# A nanobody against HemY, one mutation at a time

We begin with two sequences.

Target, heme biosynthesis protein HemY from a Tissierellia bacterium, possibly one domain of it: MLINTTKETVDEIKKVIEEYPEEGSCVRIFLAGMGCSGPAFGLALDERGEKDLYYESEGQGFVMESSFYEEYGDFNIEYADGGYIVRPVNAPAAFNGCASCAGGCN

Binder, the nanobody we start from: QVQLVESGGGVVQTGDSLMLSCTVSGHTFSKLSIGWFRQTPRKQREFVAAITRIRDNTIYGNSVKGRFTVSRDNAKNMVYLRMNSLKPEDTAVYFCAVVGLPLLGGFYPETFDYWGQGTQVTVSS

The predicted pose of the binder on its target:
Amino acid sequence: MLINTTKETVDEIKKVIEEYPEEGSCVRIFLAGMGCSGPAFGLALDERGEKDLYYESEGQGFVMESSFYEEYGDFNIEYADGGYIVRPVNAPAAFNGCASCAGGCN
Amino acid sequence: QVQLVESGGGVVQTGDSLMLSCTVSGHTFSKLSIGWFRQTPRKQREFVAAITRIRDNTIYGNSVKGRFTVSRDNAKNMVYLRMNSLKPEDTAVYFCAVVGLPLLGGFYPETFDYWGQGTQVTVSS
Repeated sequence: MLINTTKETVDEIKKVIEEYPEEGSCVRIFLAGMGCSGPAFGLALDERGEKDLYYESEGQGFVMESSFYEEYGDFNIEYADGGYIVRPVNAPAAFNGCASCAGGCN
Repeated sequence: QVQLVESGGGVVQTGDSLMLSCTVSGHTFSKLSIGWFRQTPRKQREFVAAITRIRDNTIYGNSVKGRFTVSRDNAKNMVYLRMNSLKPEDTAVYFCAVVGLPLLGGFYPETFDYWGQGTQVTVSS
């Protein structure tokens, strides 16, 4: 499992974890719903569970269920304009999904 | 068992303001991310607004951005949706919904575990 991200994105996540340490030390990637351009993905703070794959990027831990990874593969994550953009690395060309950090179609 | 009760719905005129409330019981309120959704007879539940337990960050759907404001009162276990400059297109049943996840993103009906019964908002032209 690989999570492609930036130092800027990880720095933002670490600020949140430092301010809210009880919420978890890892970032979970999960299926949030189906958008106009296919599946849409969410992020939450969490801890590593029994069914999770773990990857550390830029000093930040990321988790996802192994069955989820088998379906969607590696991810790109970027913090921009006050929100997080979450995309599979191997998304189809038409997977220009929602740019909104609210997770809805625009 | 988590219970959500919406209130404040009603019939108003185009251009009016209205404030909805949602009272949440049966869970530690400060550990919830809370969303507002709406549904018309044409079917799909539309994301309206959310306030996360992380920094009380607020997120708005594009159709309501600039007109609606979400807020919460942890002491009263209440979340509010202030709706300004209402349009006939805002007519819908409005639902509050909650999830115990510390969300950073991903505000879809599937994400939320508990739902209220809904309150009708009707905007006359």

Residues are numbered sequentially along each chain, so the nanobody numbers follow no antibody scheme. Everything here is computed: the complexes are predicted structures, binding is judged from how good their interfaces look, and nothing is measured at the bench.

Now the site. The target offers three kinds of surface. One is a helical patch with acidic residues, Glu12, Glu19 and Glu23, alongside Val16 and the nearby loop residue Tyr20. The second is a set of strands carrying Val27, Phe30, Ala32, Leu43, Leu45 and Tyr84, with glycines among them. The third is a small-residue loop near the end of the chain, from Gly97 to Asn106.

On the nanobody, CDR2 faces the helical patch and the long CDR3 runs along the strands. Each mutant below is compared with the current lead, which at first is the starting design.

## Ile54Asn/Tyr108Lys

Our first mutant changes two loops at once. In CDR2, the binder's Ile54 rests against the target's Val16 and Tyr20. In CDR3, its Tyr108 lies against Ala32, Ala40 and Gly103.

Affinity annotation (Ile54Asn/Tyr108Lys): a large predicted decline from the current lead, which stays as it is. The model cannot place the mutant reliably, so there are no new contacts to read. Both mutations put polar or charged groups where hydrophobic surface was buried, a likely problem, but the pair doesn't tell us which one hurts more.

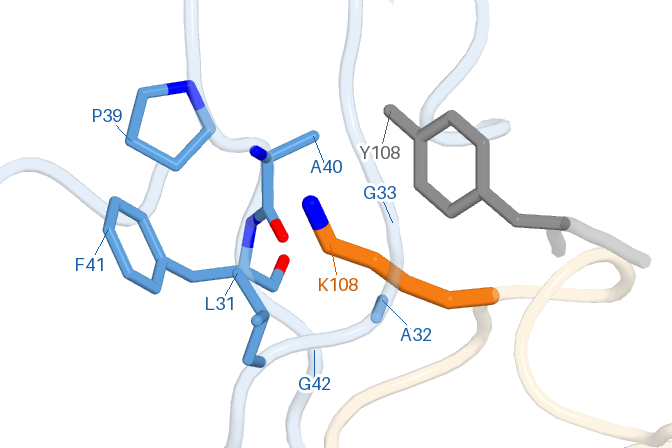
Close-up of Tyr108Lys laid onto the earlier design's pose, with the old side chain gray, the new one orange and target residues including Ala32, Gly33 and Ala40 blue. Dashes in these pictures mark polar contacts in a single prediction; the discussion ignores those that don't recur across predictions.

## Leu103Met

Next, the middle of CDR3. The binder's Leu103 sits against the aromatic ring of the target's Phe30, and the mutation swaps one flexible hydrophobic side chain for another.

The Leu103Met variant shows reduced predicted binding to the target, a plain step down, and the lead is unchanged. No trustworthy pose comes back for Met103. Since methionine is also hydrophobic, the contacts don't explain this loss.

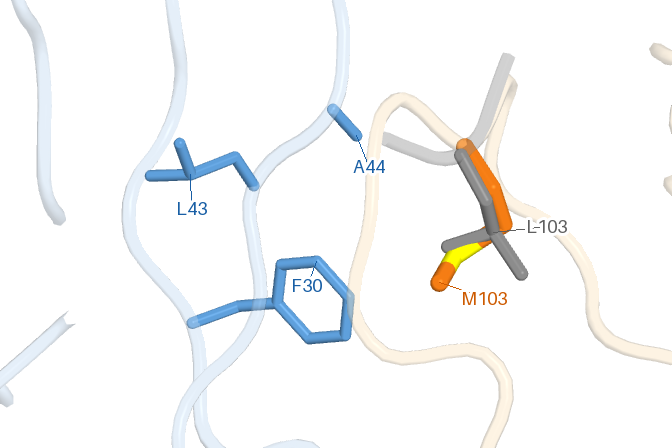
Close-up of Leu103Met, with the target's Phe30, Leu43 and Ala44 drawn.

## Glu110Phe

Further along CDR3, the binder's Glu110 lies against the target's Gly33. This mutation trades a negative charge for a large aromatic ring.

With Phe110, the binder is predicted to hold the target much less firmly, so we keep the current lead. The new ring has no dependable placement. The likely reason is size: a bulky group arrives at a spot where the neighbor is a bare glycine.

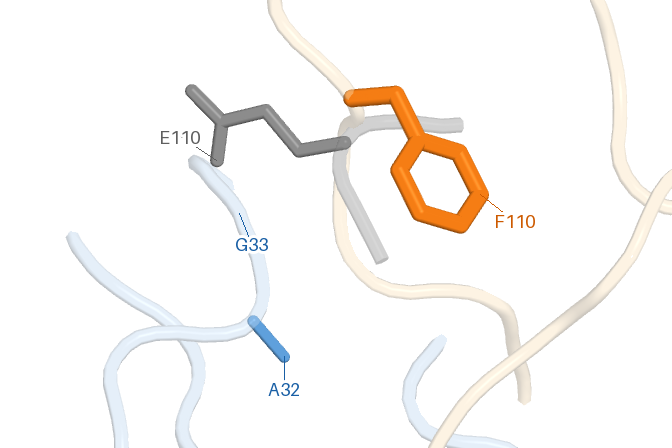
Close-up of Glu110Phe laid onto the earlier design's pose, with the target's Ala32 and Gly33 drawn.

## Leu103Gln

Back to position 103, where leucine still covers the target's Phe30. This time the replacement is a polar amide of similar length.

I would caption this one "Leu103Gln and its predicted consequence for complex formation with the target: a loss." It is a plain loss, and the mutation is not carried forward. Gln103 gets no reliable pose either. A polar group beside Phe30 may contribute, but Met103 falls short too, so polarity cannot be the whole story.

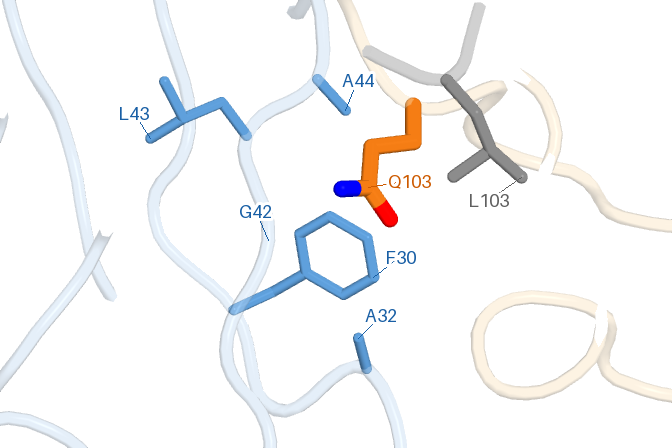
Close-up of Leu103Gln, with target residues including Phe30, Leu43 and Ala44 drawn.

## Ile59Phe

Now the far end of CDR2. In the current lead, the binder's Ile59 makes no steady contact with the target, and the mutation puts a larger aromatic residue there.

Ile59Phe makes predicted binding no different, and the lead stays put. Phe59 only grazes the target's Gly82, yet the whole pose shifts. The binder's Ile54 gains contact with Leu45, while Arg55 loses its salt bridges to Glu12 and Glu19 and its contact with Val16. Perhaps gain and loss roughly cancel.

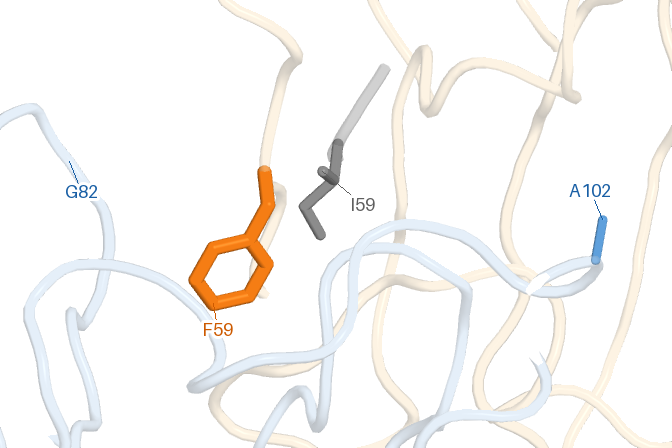
Close-up of Ile59Phe, with the target's Gly82 and Ala102 drawn.

## Leu103Phe

Position 103 once more, with the same leucine against the same target Phe30. Here the new residue is aromatic, so a ring would meet a ring.

The model says Leu103Phe weakens the interface with the target, and by a wide margin. The lead does not change. There is no dependable pose in which to look for ring stacking. My inference is that phenylalanine is simply too bulky here, whatever its appeal as a partner for Phe30.

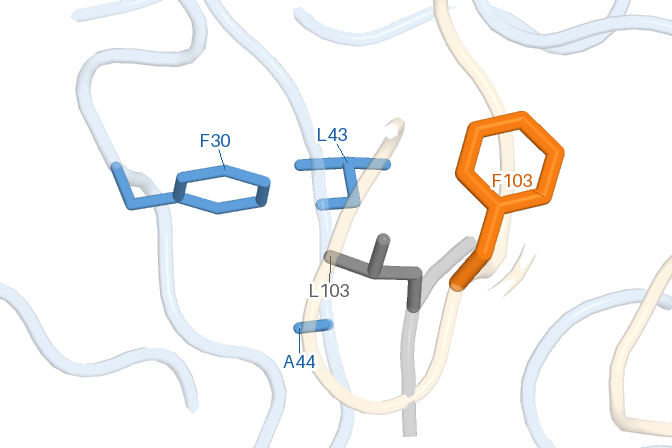
Close-up of Leu103Phe, with the target's Phe30, Leu43 and Ala44 drawn.

## Leu101Thr

Two residues earlier in CDR3, the binder's Leu101 has only a glancing contact with the target's Phe30. The mutation makes this side chain smaller and more polar.

Affinity annotation (Leu101Thr): a plain predicted improvement over the current lead. This mutant becomes the new lead, so Thr101 is carried forward. The new side chain grazes Ala44 instead of Phe30. That is a small change, and the contacts don't explain the gain. At most, we can say that a large hydrophobic residue isn't needed here.

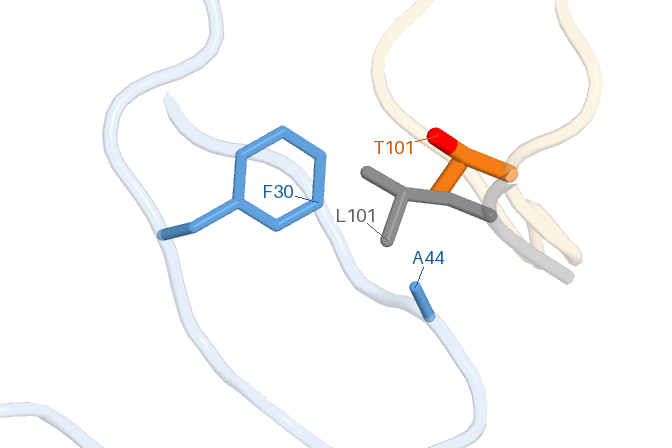
Close-up of Leu101Thr, with the target's Phe30 and Ala44 drawn.

## Leu103Asn/Gly105Asp

With Thr101 in place, we change two CDR3 positions together. The binder's Leu103 covers the target's Phe30, and Gly105 pairs with Leu43, backbone to backbone.

The Leu103Asn/Gly105Asp variant shows strongly reduced predicted binding to the target, and the lead keeps its leucine and glycine. Neither new residue has a trustworthy pose. Asparagine gives up hydrophobic cover over Phe30, and aspartate adds a charge in a tight stretch. Either could be costly, and the pair leaves the blame undivided.

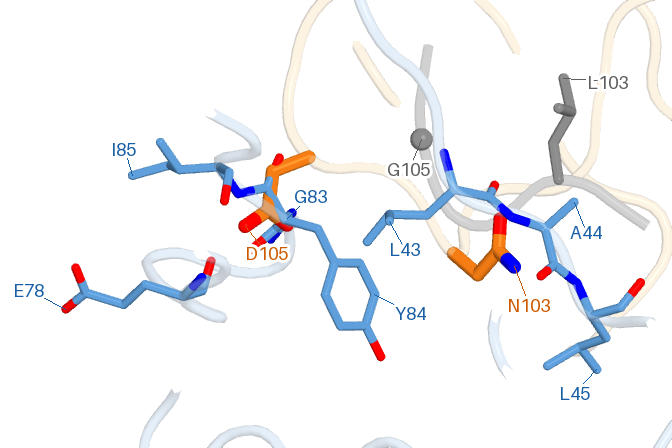
Close-up of Leu103Asn/Gly105Asp laid onto the earlier design's pose, with target residues including Leu43, Leu45 and Tyr84 drawn.

## Ile34Met

Now a position in CDR1. The binder's Ile34 has no steady contact with the target, and methionine is another hydrophobic residue.

With Met34, the binder is predicted to hold the target just as firmly. The mutation is not adopted. Met34 makes no steady contact either, which fits the flat result: one hydrophobic residue replaces another away from the interface.

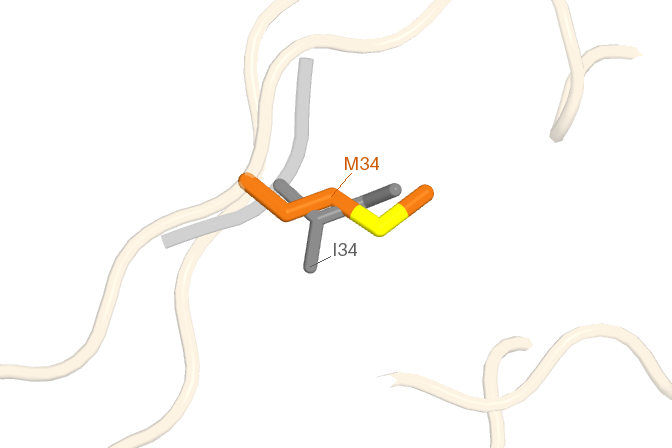
Close-up of Ile34Met, where no target residue is close enough to be drawn.

## Pro102Asn

The binder's Pro102, near the start of the CDR3 contact stretch, does two jobs. Its side chain lies against the target's Glu23 and Leu45, and its backbone pairs with the backbone of Leu45.

A caption for this mutant would read "Pro102Asn and its predicted consequence for complex formation with the target: a loss." The loss is large, and proline stays in the lead. Asn102 cannot be placed with confidence. A likely reason is that a polar amide covers Leu45 less well than proline's hydrophobic ring.

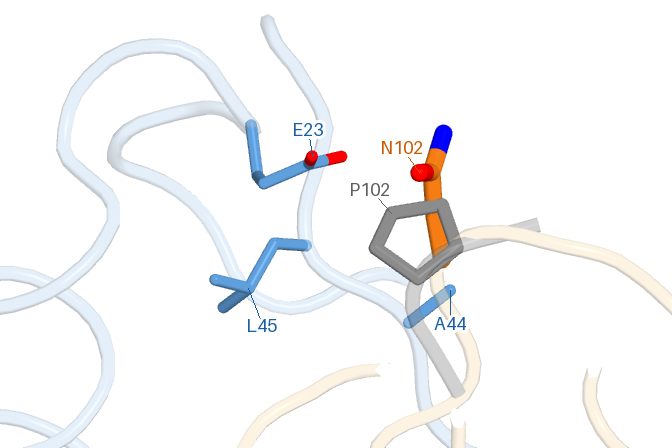
Close-up of Pro102Asn, with the target's Glu23, Ala44 and Leu45 drawn.

## Ile54Leu

Back to CDR2. In the current lead, the binder's Ile54 contacts the target's Tyr20, Glu23 and Leu45. Leucine has the same size and the same hydrophobic character, but it branches differently.

Ile54Leu makes predicted binding plainly stronger, and Leu54 joins Thr101 in the new lead. Leu54 now touches Val16, Tyr20 and Leu45. The pose shifts with it: the backbone of the binder's Arg53 gains a hydrogen bond to Tyr20, and Leu104 reaches Val16 and Val27. The likely benefit is better hydrophobic contact, both at Leu54 and through the shifted Leu104.

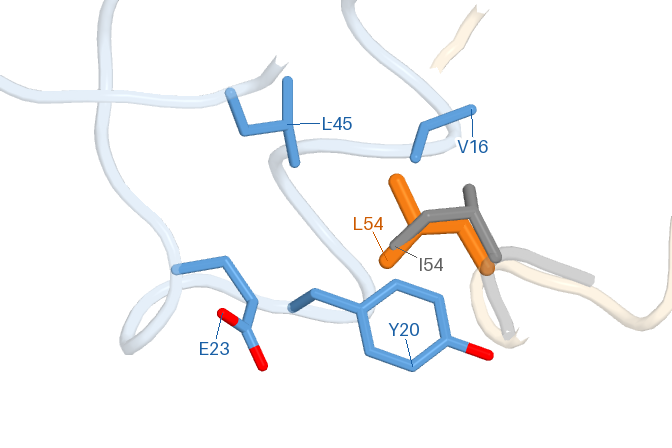
Close-up of Ile54Leu, with the target's Val16, Tyr20, Glu23 and Leu45 drawn.

## Asn57Ile

Still in CDR2, the binder's Asn57 just grazes the target's Gly82. The mutation replaces its polar amide with a branched hydrophobic side chain.

The model says Asn57Ile weakens the interface with the target, and the predicted drop is large. Asn57 remains in the lead. Ile57 has no reliable pose, and such a slight contact in the lead doesn't explain so big a loss.

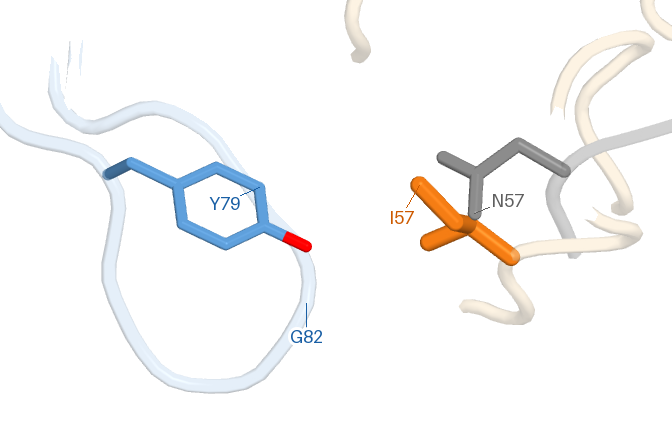
Close-up of Asn57Ile, with the target's Tyr79 and Gly82 drawn.

## Leu103Met, on the current lead

We have met this mutation before, but the background is new: the lead now carries Thr101 and Leu54. Leu103 still sits against the target's Phe30.

Affinity annotation (Leu103Met): no predicted departure from the current lead, which therefore keeps leucine. This time Met103 has a clear pose, against Phe30 just like its predecessor. Around it, the binder's Glu46 gains contact with Ala102, and Thr111 loses contact with Phe30. Keeping the hydrophobic cover over Phe30 probably accounts for the even result.

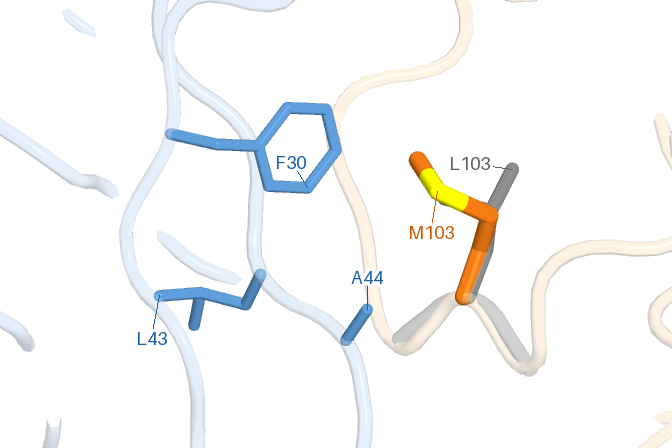
Close-up of Leu103Met in the newer lead, with the target's Phe30, Leu43 and Ala44 drawn.

## Leu103Met/Gly105Ser

Now the same methionine arrives with a partner. The binder's Leu103 covers Phe30, while Gly105 pairs with the backbone of the target's Leu43. Serine adds a small hydroxyl group.

The Leu103Met/Gly105Ser variant shows much improved predicted binding to the target, and both mutations enter the new lead. Met103 stays on Phe30. Ser105 keeps the backbone pairing, adds a side-chain hydrogen bond to the backbone of Leu43, and touches Tyr84. Elsewhere, Ile59, Gly106 and Phe107 of the binder gain contacts with Asn106, while Thr111 loses Phe30.

Met103 alone changes nothing on this same lead, so the gain seems to depend on Ser105, probably through its added hydrogen bond. Serine without methionine is untested.

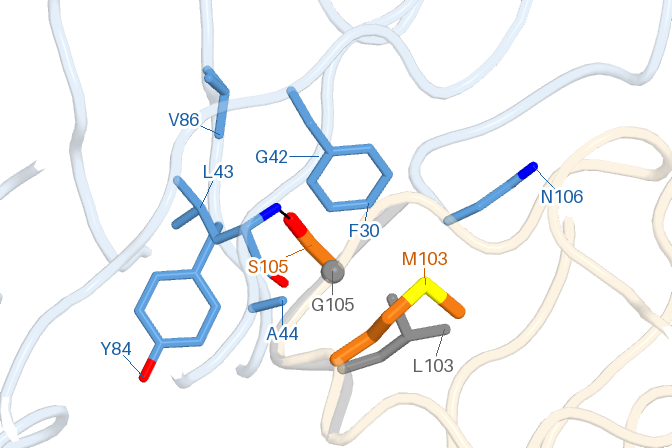
Close-up of Leu103Met/Gly105Ser, with target residues including Phe30, Leu43, Tyr84 and Asn106 drawn.

## Ser105Leu/Thr111Val

The binder's Ser105 now has its two kinds of hydrogen bond to Leu43 and its contact with Tyr84. Thr111, near the end of CDR3, lies against Ala32. Both mutations replace a hydroxyl-bearing side chain with a purely hydrophobic one.

With Leu105 and Val111, the binder is predicted to hold the target far less firmly, and the lead is unchanged. Neither residue can be placed dependably. Leucine cannot make serine's side-chain hydrogen bond, a likely part of the cost, though valine's share is unknown.

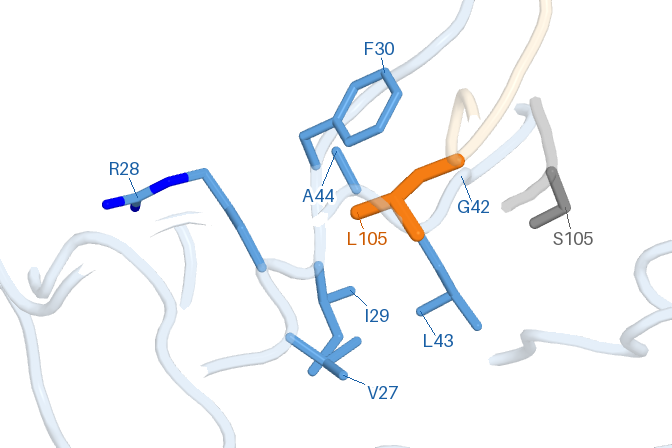
Close-up of Ser105Leu laid onto the earlier design's pose, with target residues including Phe30, Leu43 and Ala44 drawn.

## Arg53Lys/Leu104Tyr

This mutant touches both loops. The binder's Arg53 forms a salt bridge with Glu23, and its backbone bonds to Tyr20. Leu104 nestles among Val16, Val27, Leu43, Leu45 and Tyr84, and also pairs with Leu43 through the backbone.

The caption here is "Arg53Lys/Leu104Tyr and its predicted consequence for complex formation with the target: a loss." It is a large one, and neither mutation is kept. There is no trustworthy pose. Lysine retains the positive charge, so the bulkier, more polar tyrosine in a hydrophobic pocket is a reasonable suspect, but the two changes are never separated.

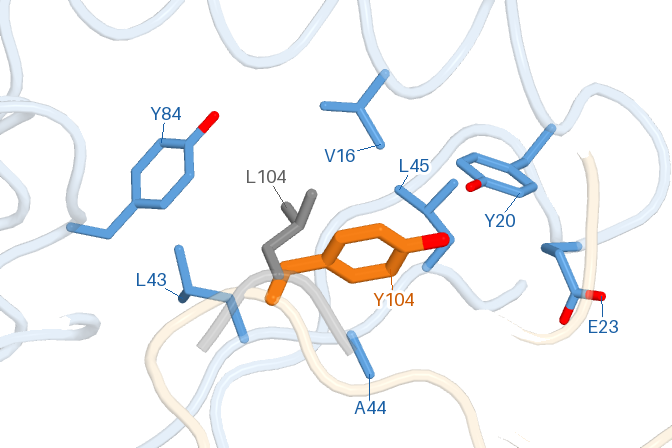
Close-up of Leu104Tyr, with target residues including Val16, Leu43, Leu45 and Tyr84 drawn.

## Where the lead ends up

The best design overall is the Leu103Met/Gly105Ser mutant, which also carries Leu101Thr and Ile54Leu. It is predicted to bind far better than the starting nanobody, with a confidently modelled interface.

Final binder: QVQLVESGGGVVQTGDSLMLSCTVSGHTFSKLSIGWFRQTPRKQREFVAAITRLRDNTIYGNSVKGRFTVSRDNAKNMVYLRMNSLKPEDTAVYFCAVVGTPMLSGFYPETFDYWGQGTQVTVSS

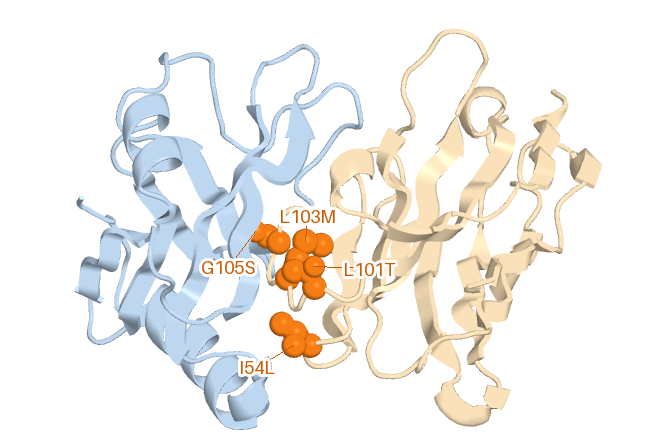
The whole final complex, with the target pale blue, the binder pale orange and the side chains that differ from the start shown as orange spheres.

## What this target wants from a binder

The predictions favor a CDR3 that runs along the target's strands and pairs with their backbone. Pro102 pairs with Leu45, Leu104 and Ser105 with Leu43, and Gly106 and Phe107 with Asn106. Position 105 favors a small residue that can hydrogen bond: serine does best, though only tested beside Met103, while aspartate and leucine appear only in losing pairs.

Between those backbone contacts, the side chains should be hydrophobic and well sized. Position 103 wants a flexible hydrophobic residue over Phe30. Leucine serves, and methionine matches it in the later lead though not in the starting design; phenylalanine and glutamine both lose. Pro102 is worth keeping, and so, more tentatively, is Leu104.

In CDR2, position 54 favors leucine over isoleucine, against Val16, Tyr20 and Leu45. Beside it, Arg53 and Arg55 suit the acidic helix, with salt bridges to Glu23, and to Glu12 and Glu19. That is read from the contacts, since Arg55 is never mutated and Arg53 only in a pair.

Avoid phenylalanine at 110 and isoleucine at 57, and be wary of lysine at 108. Positions 34 and 59 tolerate the single swaps tried, so they offer room to vary but no predicted gain so far.